Designing a minibinder for an Actinomadura anti-sigma factor antagonist

The starting design is a 64-residue minibinder that lays its third helix and the following loop against helices of its target, an anti-sigma factor antagonist from Actinomadura.

Target: MTTPSGAESVNPPPADGRPRLHWPPHPLLTLTLSQHGHWHILALDGELDMASATDLLAALEHAWATLEPPYVALDLAALSFCDSSGLNALLHGWKRAASLRGELILLRPHPRITAMLRLSGLDQRLTIAPHPAEPPAEPPAEPPG

Starting binder: PPPTRPERVRFAREALERYPDREEAIRYLARKLGRDEEEARIFLGVYEENRDEFVDGNWKPLPR

Folding the sequences together gives this model.
């Protein structure tokens, strides 16, 4: 579990600096927070399931408490597994972002994860952005009608 | 042909109503969806936690 306080200090050192071997291992999800323009990117590396979903939601709550504006993109390029608990955590995070007048979007989900979002209809809630072309410094405004 | 969104939600509801055993419900749902059991398990889990979010087989509109 990582505490966001800056991009470089959010994660432990790369694997060569510290083996990830724990017995029993903690959730196999590494969270990295960085900033690109007005978006904060939370990269997920590993598996999002019942055990790690709590860690993701805690990281999101911390980020929203410390970020202004609360615009977070979840980068899923390194996410190798996601079950129903993971999908429900993404939906819960999206509902929280909406309640804070912020944003939560998904970047680069594996096609299998995209298919599950569409199968479940969660693509009607969660925006999947095309590849990592960071928008130039313009956060989404409140939509007009 | 693949089922429509309302059909998928209906199949998930039927699976839970007909099969108290969760693994049987998942197998039923996988057959009805034309998907493997892992995909059906995932969809069933999303449906179960969000039953009140569906109207006529679609996610209900957001408030506002």
């Amino acid at each position: 579990m990582t505490t966001p306080s800056g991009a470089e200090s959010v994660n432990p050192p790369p694997a060569d600096g510290r083996p990830r071997l724990h017995w029993p291992p903690h959730p196999l999800l590494t969270l990295t927070l960085s900033q690109h323009g007005h978006w904060h990117i939370l990269a997920l590396d590993g598996e999002l399931d019942m055990a790690s979903a709590t860690d993701l939601l805690a990281a999101l709550e911390h980020a929203w408490a410390t970020l202004e504006p609360p615009y977070v993109a979840l980068d899923l390029a390194a996410l190798s597994f996601c079950d129903s608990s993971g999908l429900n955590a993404l939906l819960h995070g999206w509902k929280r972002a909406a309640s804070l007048r912020g944003e939560l979007i998904l970047l680069r989900p594996h096609p299998r994860i995209t298919a599950m979002l569409r199968l479940s209809g969660l693509d009607q809630r969660l925006t999947i952005a095309p590849h990592p072309a960071e928008p130039p410094a313009e956060p989404p405004a409140e939509p007009p009608g | 042909p693949p089922p429509t969104r309302p059909e998928r939600v209906r199949f998930a509801r039927e699976a839970l109503e007909r099969y108290p055993d969760r693994e049987e419900a998942i197998r039923y749902l996988a057959r009805k969806l034309g998907r493997d059991e892992e995909e059906a398990r995932i969809f069933l889990g999303v449906y179960e936690e969000n039953r009140d979010e569906f109207v006529d087989g679609n996610w209900k509109p957001l408030p506002r």

Every structure and outcome here is computed, not measured.

The binder's I42, F43 and V46 cover a patch including target L87, M116, L119 and L122. Its E49 and N50 hydrogen-bond to target N88, and its E53 pairs with target K95. Each round mutates the binder's parent sequence, the best design so far.

1. Problem: What happens to binding if we go with L62Q? Solution: It is predicted to be roughly unchanged, so the parent sequence stays. This loop leucine touches target W94 and R125. Glutamine keeps only W94, suggesting the other contact is dispensable.

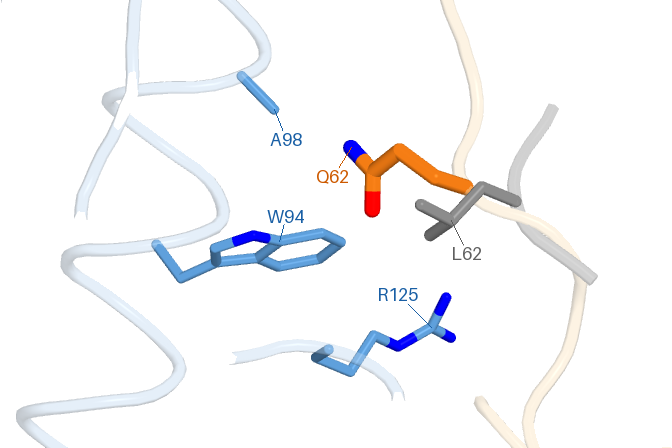
L62Q, with the old side chain gray, the new one orange, and target W94, A98 and R125 blue. Only one of the repeated predictions is pictured each time, with dashes for its possible hydrogen bonds; a bond that most other predictions lack is treated as absent in the text.

2. Problem: Which direction does affinity move with L62K? Solution: Sharply downward, in the prediction. Where leucine met target W94 and R125, the variant cannot be placed reliably. Since neutral glutamine is tolerated, repulsion from R125 may be responsible.

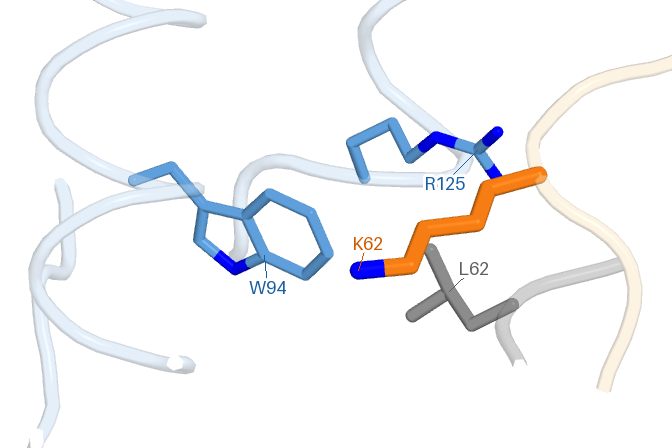
L62K overlaid on the earlier pose, with target W94 and R125.

3. Problem: Is binding impaired by R5K, N50M and R64Q together? Solution: Yes, predicted binding suffers badly. In the parent sequence, R5 touches target Q124, N50 hydrogen-bonds to target N88, and R64 has no lasting partner. The variant yields no trustworthy pose, and no single mutation can be blamed.

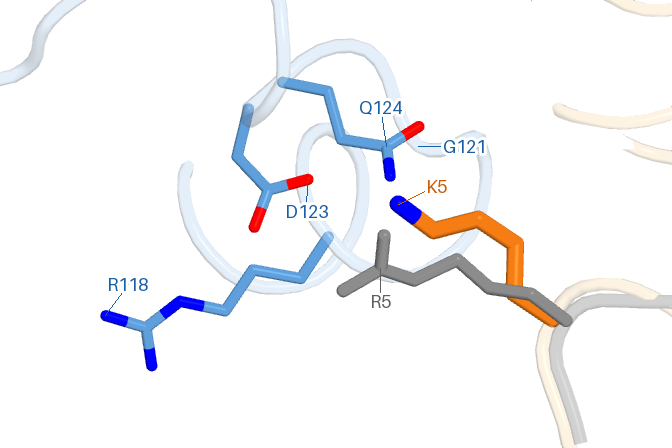
R5K overlaid on the earlier pose, with target R118, G121, D123 and Q124.

4. Problem: Is F54L a help, a hindrance, or neither? Solution: Neither, as modelled, and it is not kept. Neither side chain engages the target consistently from this loop position, although binder W59 trades a hydrogen bond to target S120 for contact with Q124.

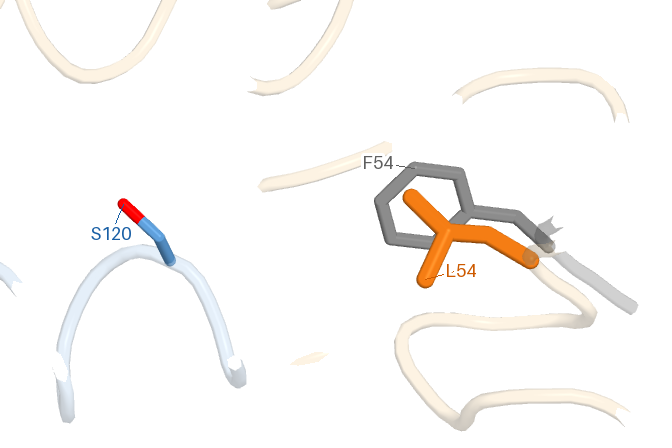
F54L with target S120.

5. Problem: Does F43Y leave affinity intact? Solution: No, predicted affinity drops. Both rings lie against target L119 and S120, so the added hydroxyl may be unwelcome in this largely nonpolar spot.

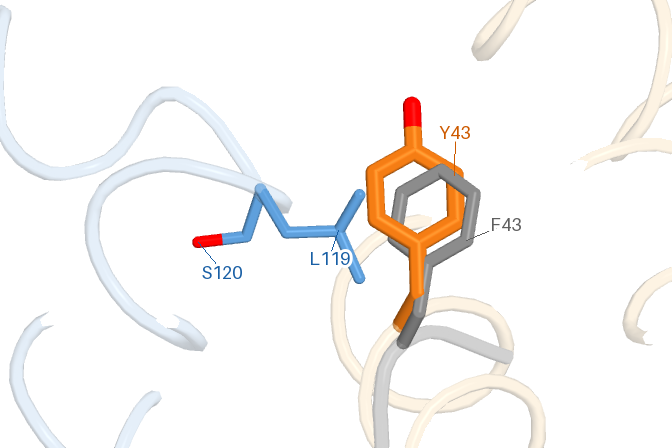
F43Y with target L119 and S120.

6. Problem: What happens to binding with F54Y? Solution: It is predicted to improve, and this becomes the parent sequence. Phenylalanine had no steady partner, whereas tyrosine hydrogen-bonds to the backbone of target S120, presumably through its hydroxyl. Binder R5 also gains a hydrogen bond to target R118, as do binder N58 and W59 to target Q124.

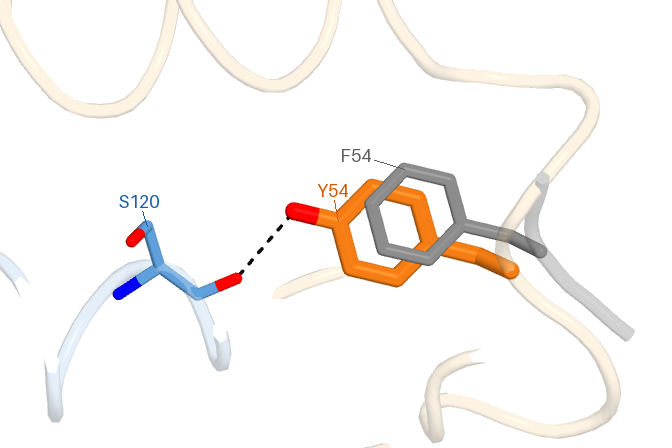
F54Y with target S120.

7. Problem: Which way does affinity move with E49Q? Solution: Computed affinity falls steeply. Both third-helix side chains touch target N88, so the local contact does not explain it. Elsewhere, binder R5 loses its bond to target R118, and binder L33 leaves target L119.

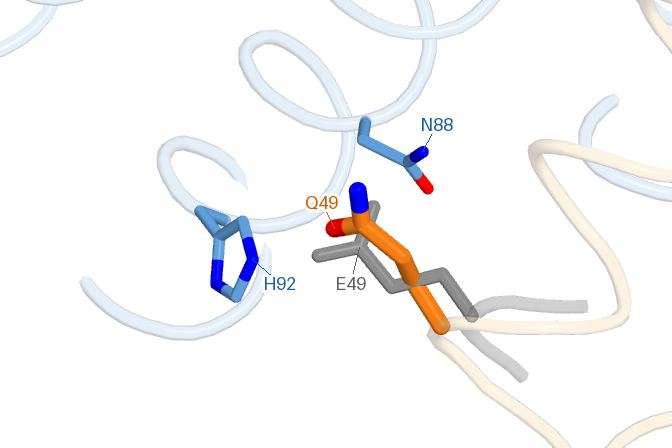
E49Q with target N88 and H92.

8. Problem: Is binding impaired by R5E? Solution: Yes, in the prediction. This first-helix arginine bonds to the target's R118 backbone and forms a salt bridge with D123. Glutamate can do neither and bonds to target Q124 instead, while binder N58 and W59 lose their bonds to that residue.

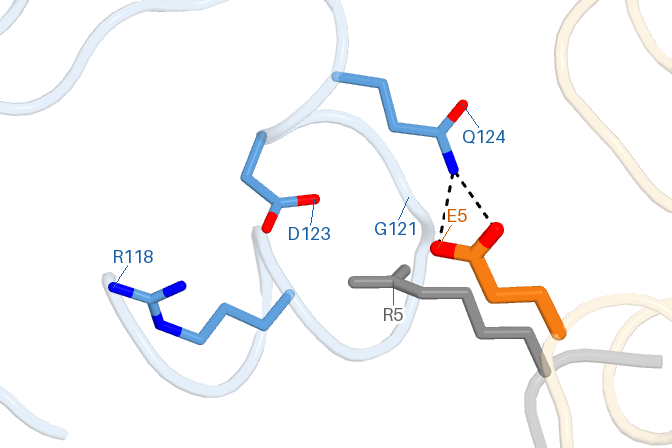
R5E with target R118, G121, D123 and Q124.

9. Problem: What is your verdict on Y54S: help, hindrance, or neither? Solution: A major predicted hindrance. Tyrosine bonded to target S120, and with serine no dependable pose emerges. Serine is probably too short to bridge that gap, and also lacks the bulk of phenylalanine or leucine.

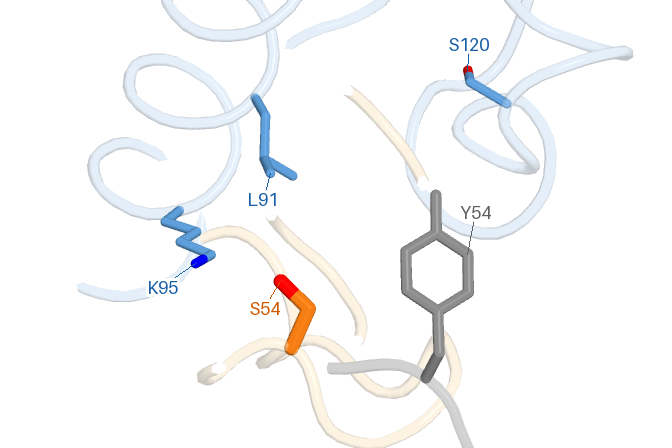
Y54S overlaid on the earlier pose, with target L91, K95 and S120.

10. Problem: Do R8V, E49K and W59I leave affinity unchanged? Solution: No, predicted affinity increases, and all three join the parent sequence. In the first helix, V8 gives up arginine's bonds to the target's R118 and L119 backbone, merely grazing L119. K49 still touches target N88. In the loop, I59 loses tryptophan's hydrogen bonds but keeps target L91, L122 and R125, bonding to R125 through its own backbone. A smaller hydrophobic residue may suffice there, but the credit cannot be divided.

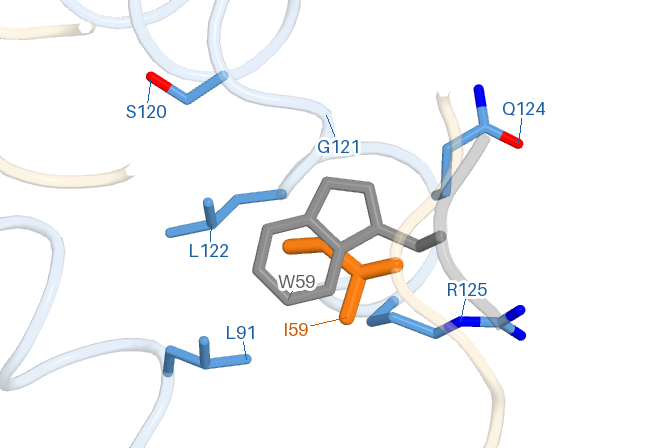
W59I with target L91, S120, G121, L122, Q124 and R125.

11. Problem: What happens to binding if we choose R5M? Solution: It is predicted to get much weaker. Arginine hydrogen-bonds to the backbone of target R118 and L119. Methionine rests against target S120 and G121, but its side chain cannot donate hydrogen bonds, which likely explains the loss.

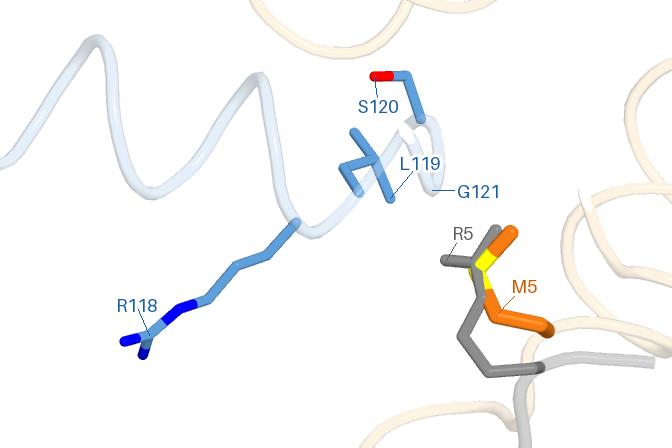
R5M with target R118, L119, S120 and G121.

12. Problem: Where does affinity move with R5E in this parent sequence? Solution: Far downward, as computed. The bonds to target R118 and L119 vanish and the binder shifts. Glutamate bonds to target S84 but sits beside the negatively charged D83, probably an unfavorable pairing.

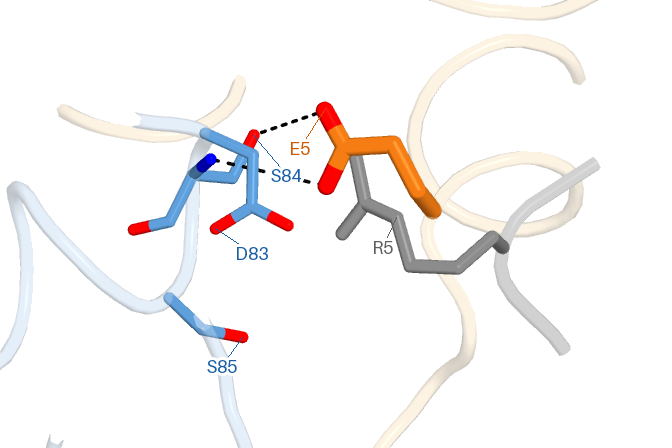
R5E with target D83, S84 and S85, the old binder overlaid on the new pose.

13. Problem: Is binding impaired by E53D? Solution: No, predicted binding is preserved, and the parent sequence stays. Both acids form a salt bridge from the third helix to target K95, suggesting that either length can deliver the charge.

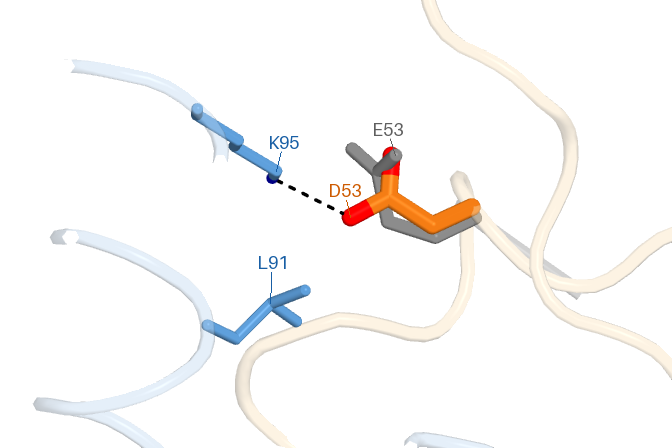
E53D with target L91 and K95.

14. Problem: Do F43M, L62V and R64E together help, hinder, or neither? Solution: They hinder modelled binding. M43 keeps target L119 and S120, V62 keeps target W94 and K95, and E64 loses a faint contact with target P143. Binder R5 exchanges its bond to target L119 for a salt bridge with D123. These modest changes identify no single cause.

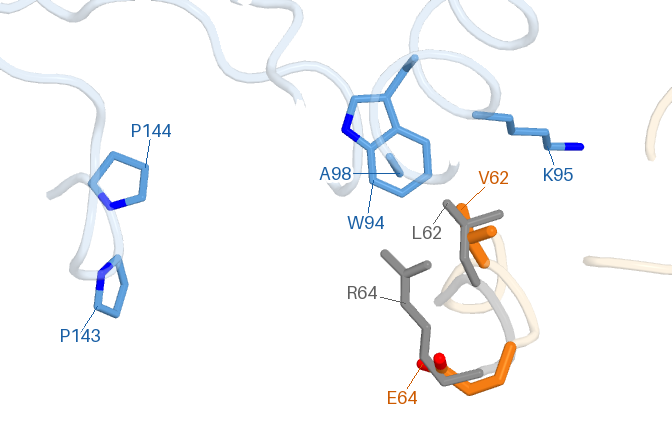
L62V and R64E with target W94, K95, A98, P143 and P144.

15. Problem: Do V8A, F43Y and R64M leave affinity intact? Solution: No, expected affinity drops greatly. A8 settles against target L119, Y43 keeps phenylalanine's partners, and M64 no longer brushes target P143. Binder I59 loses its bond to target R125, and binder P61 its contact there. F43Y may contribute, given round 5, but is not isolated here.

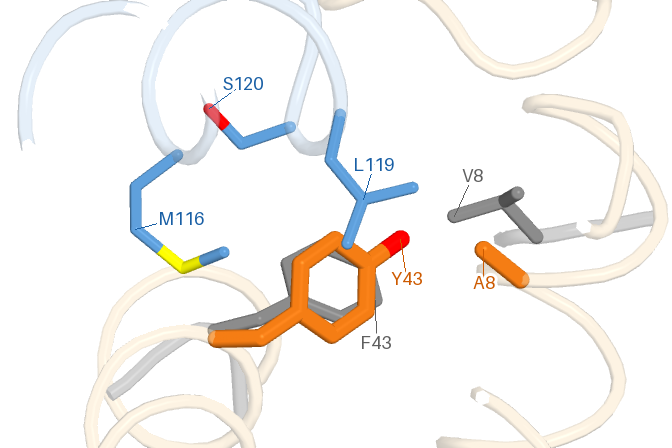
F43Y and V8A with target M116, L119 and S120.

16. Problem: What happens to binding with L33I? Solution: It gets far weaker in the prediction. Both side chains reach target L119 from the second helix, so contacts offer no explanation. Isoleucine branches nearer the backbone and might fit this helix less well.

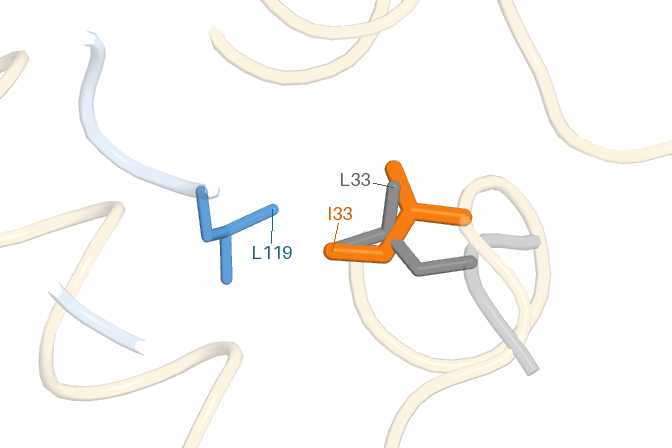
L33I with target L119.

17. Problem: Which direction does affinity take with E39K, K60R and P61E? Solution: Downward, as modelled. Third-helix residue 39 moves from target M116 to L119, loop residue 60 still only skims target W94 and R125, and residue 61 nearly loses R125. Binder L33, R35 and R5 lose interactions with target L119, perhaps crowded by lysine, though no mutation is tested alone.

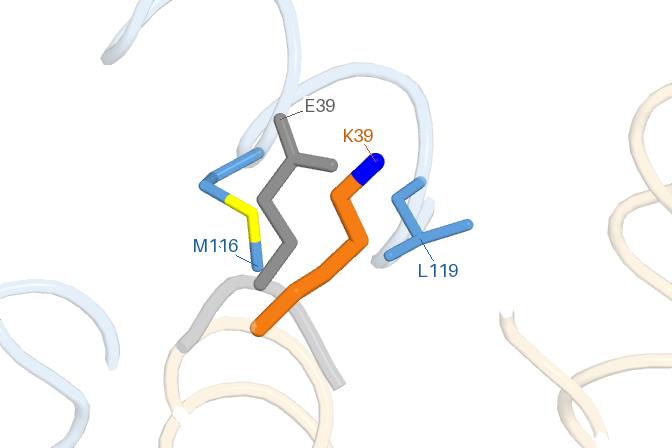
E39K with target M116 and L119.

18. Problem: Is binding impaired by K60H? Solution: No, it is predicted to hold steady, and the mutation is not kept. Histidine hydrogen-bonds to target R125, which lysine only grazed. Binder P61 takes over target W94 and K95 from binder L62, apparently for no net gain.

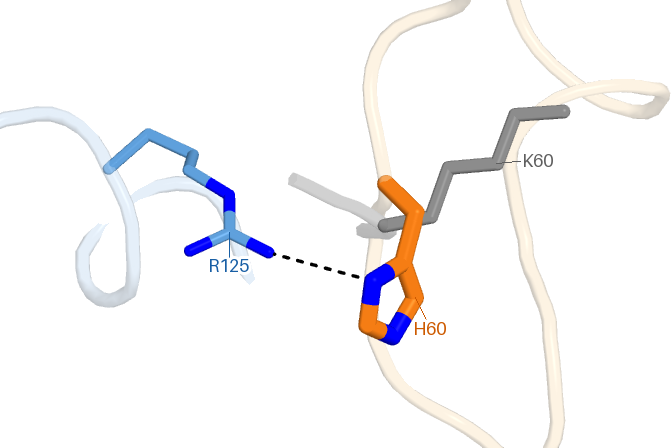
K60H with target R125.

The best design carries F54Y from round 6 and R8V, E49K and W59I from round 10. It is predicted to bind far better than the start, with a confidently modelled interface.

Final binder: PPPTRPEVVRFAREALERYPDREEAIRYLARKLGRDEEEARIFLGVYEKNRDEYVDGNIKPLPR

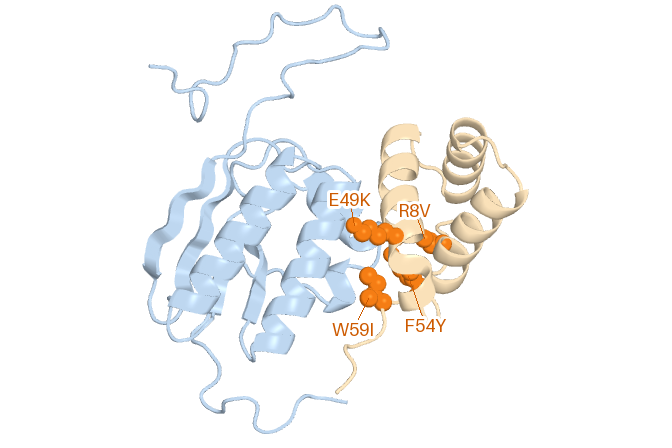
The final complex, with the target pale blue, the binder pale orange, and side chains that differ from the start as orange spheres.

The predictions favor a binder that offers hydrogen bonds to the target's backbone from R118 to S120, using arginine at binder position 5 and tyrosine at 54. Nearby, they favor leucine at 33 and phenylalanine at 43 against target L119. Binder I42 and V46 extend this nonpolar face, though neither is varied, and a hydrophobic residue at 59 covers target L91 and L122. At the polar edge, binder N50 bonds to target N88, and either acid at 53 serves target K95.

On the binder, the predictions argue against glutamate or methionine at 5, isoleucine at 33, tyrosine at 43, glutamine at 49, serine at 54 and lysine at 62. Several of these keep their target partners, so an unchanged contact is no guarantee of unchanged predicted binding.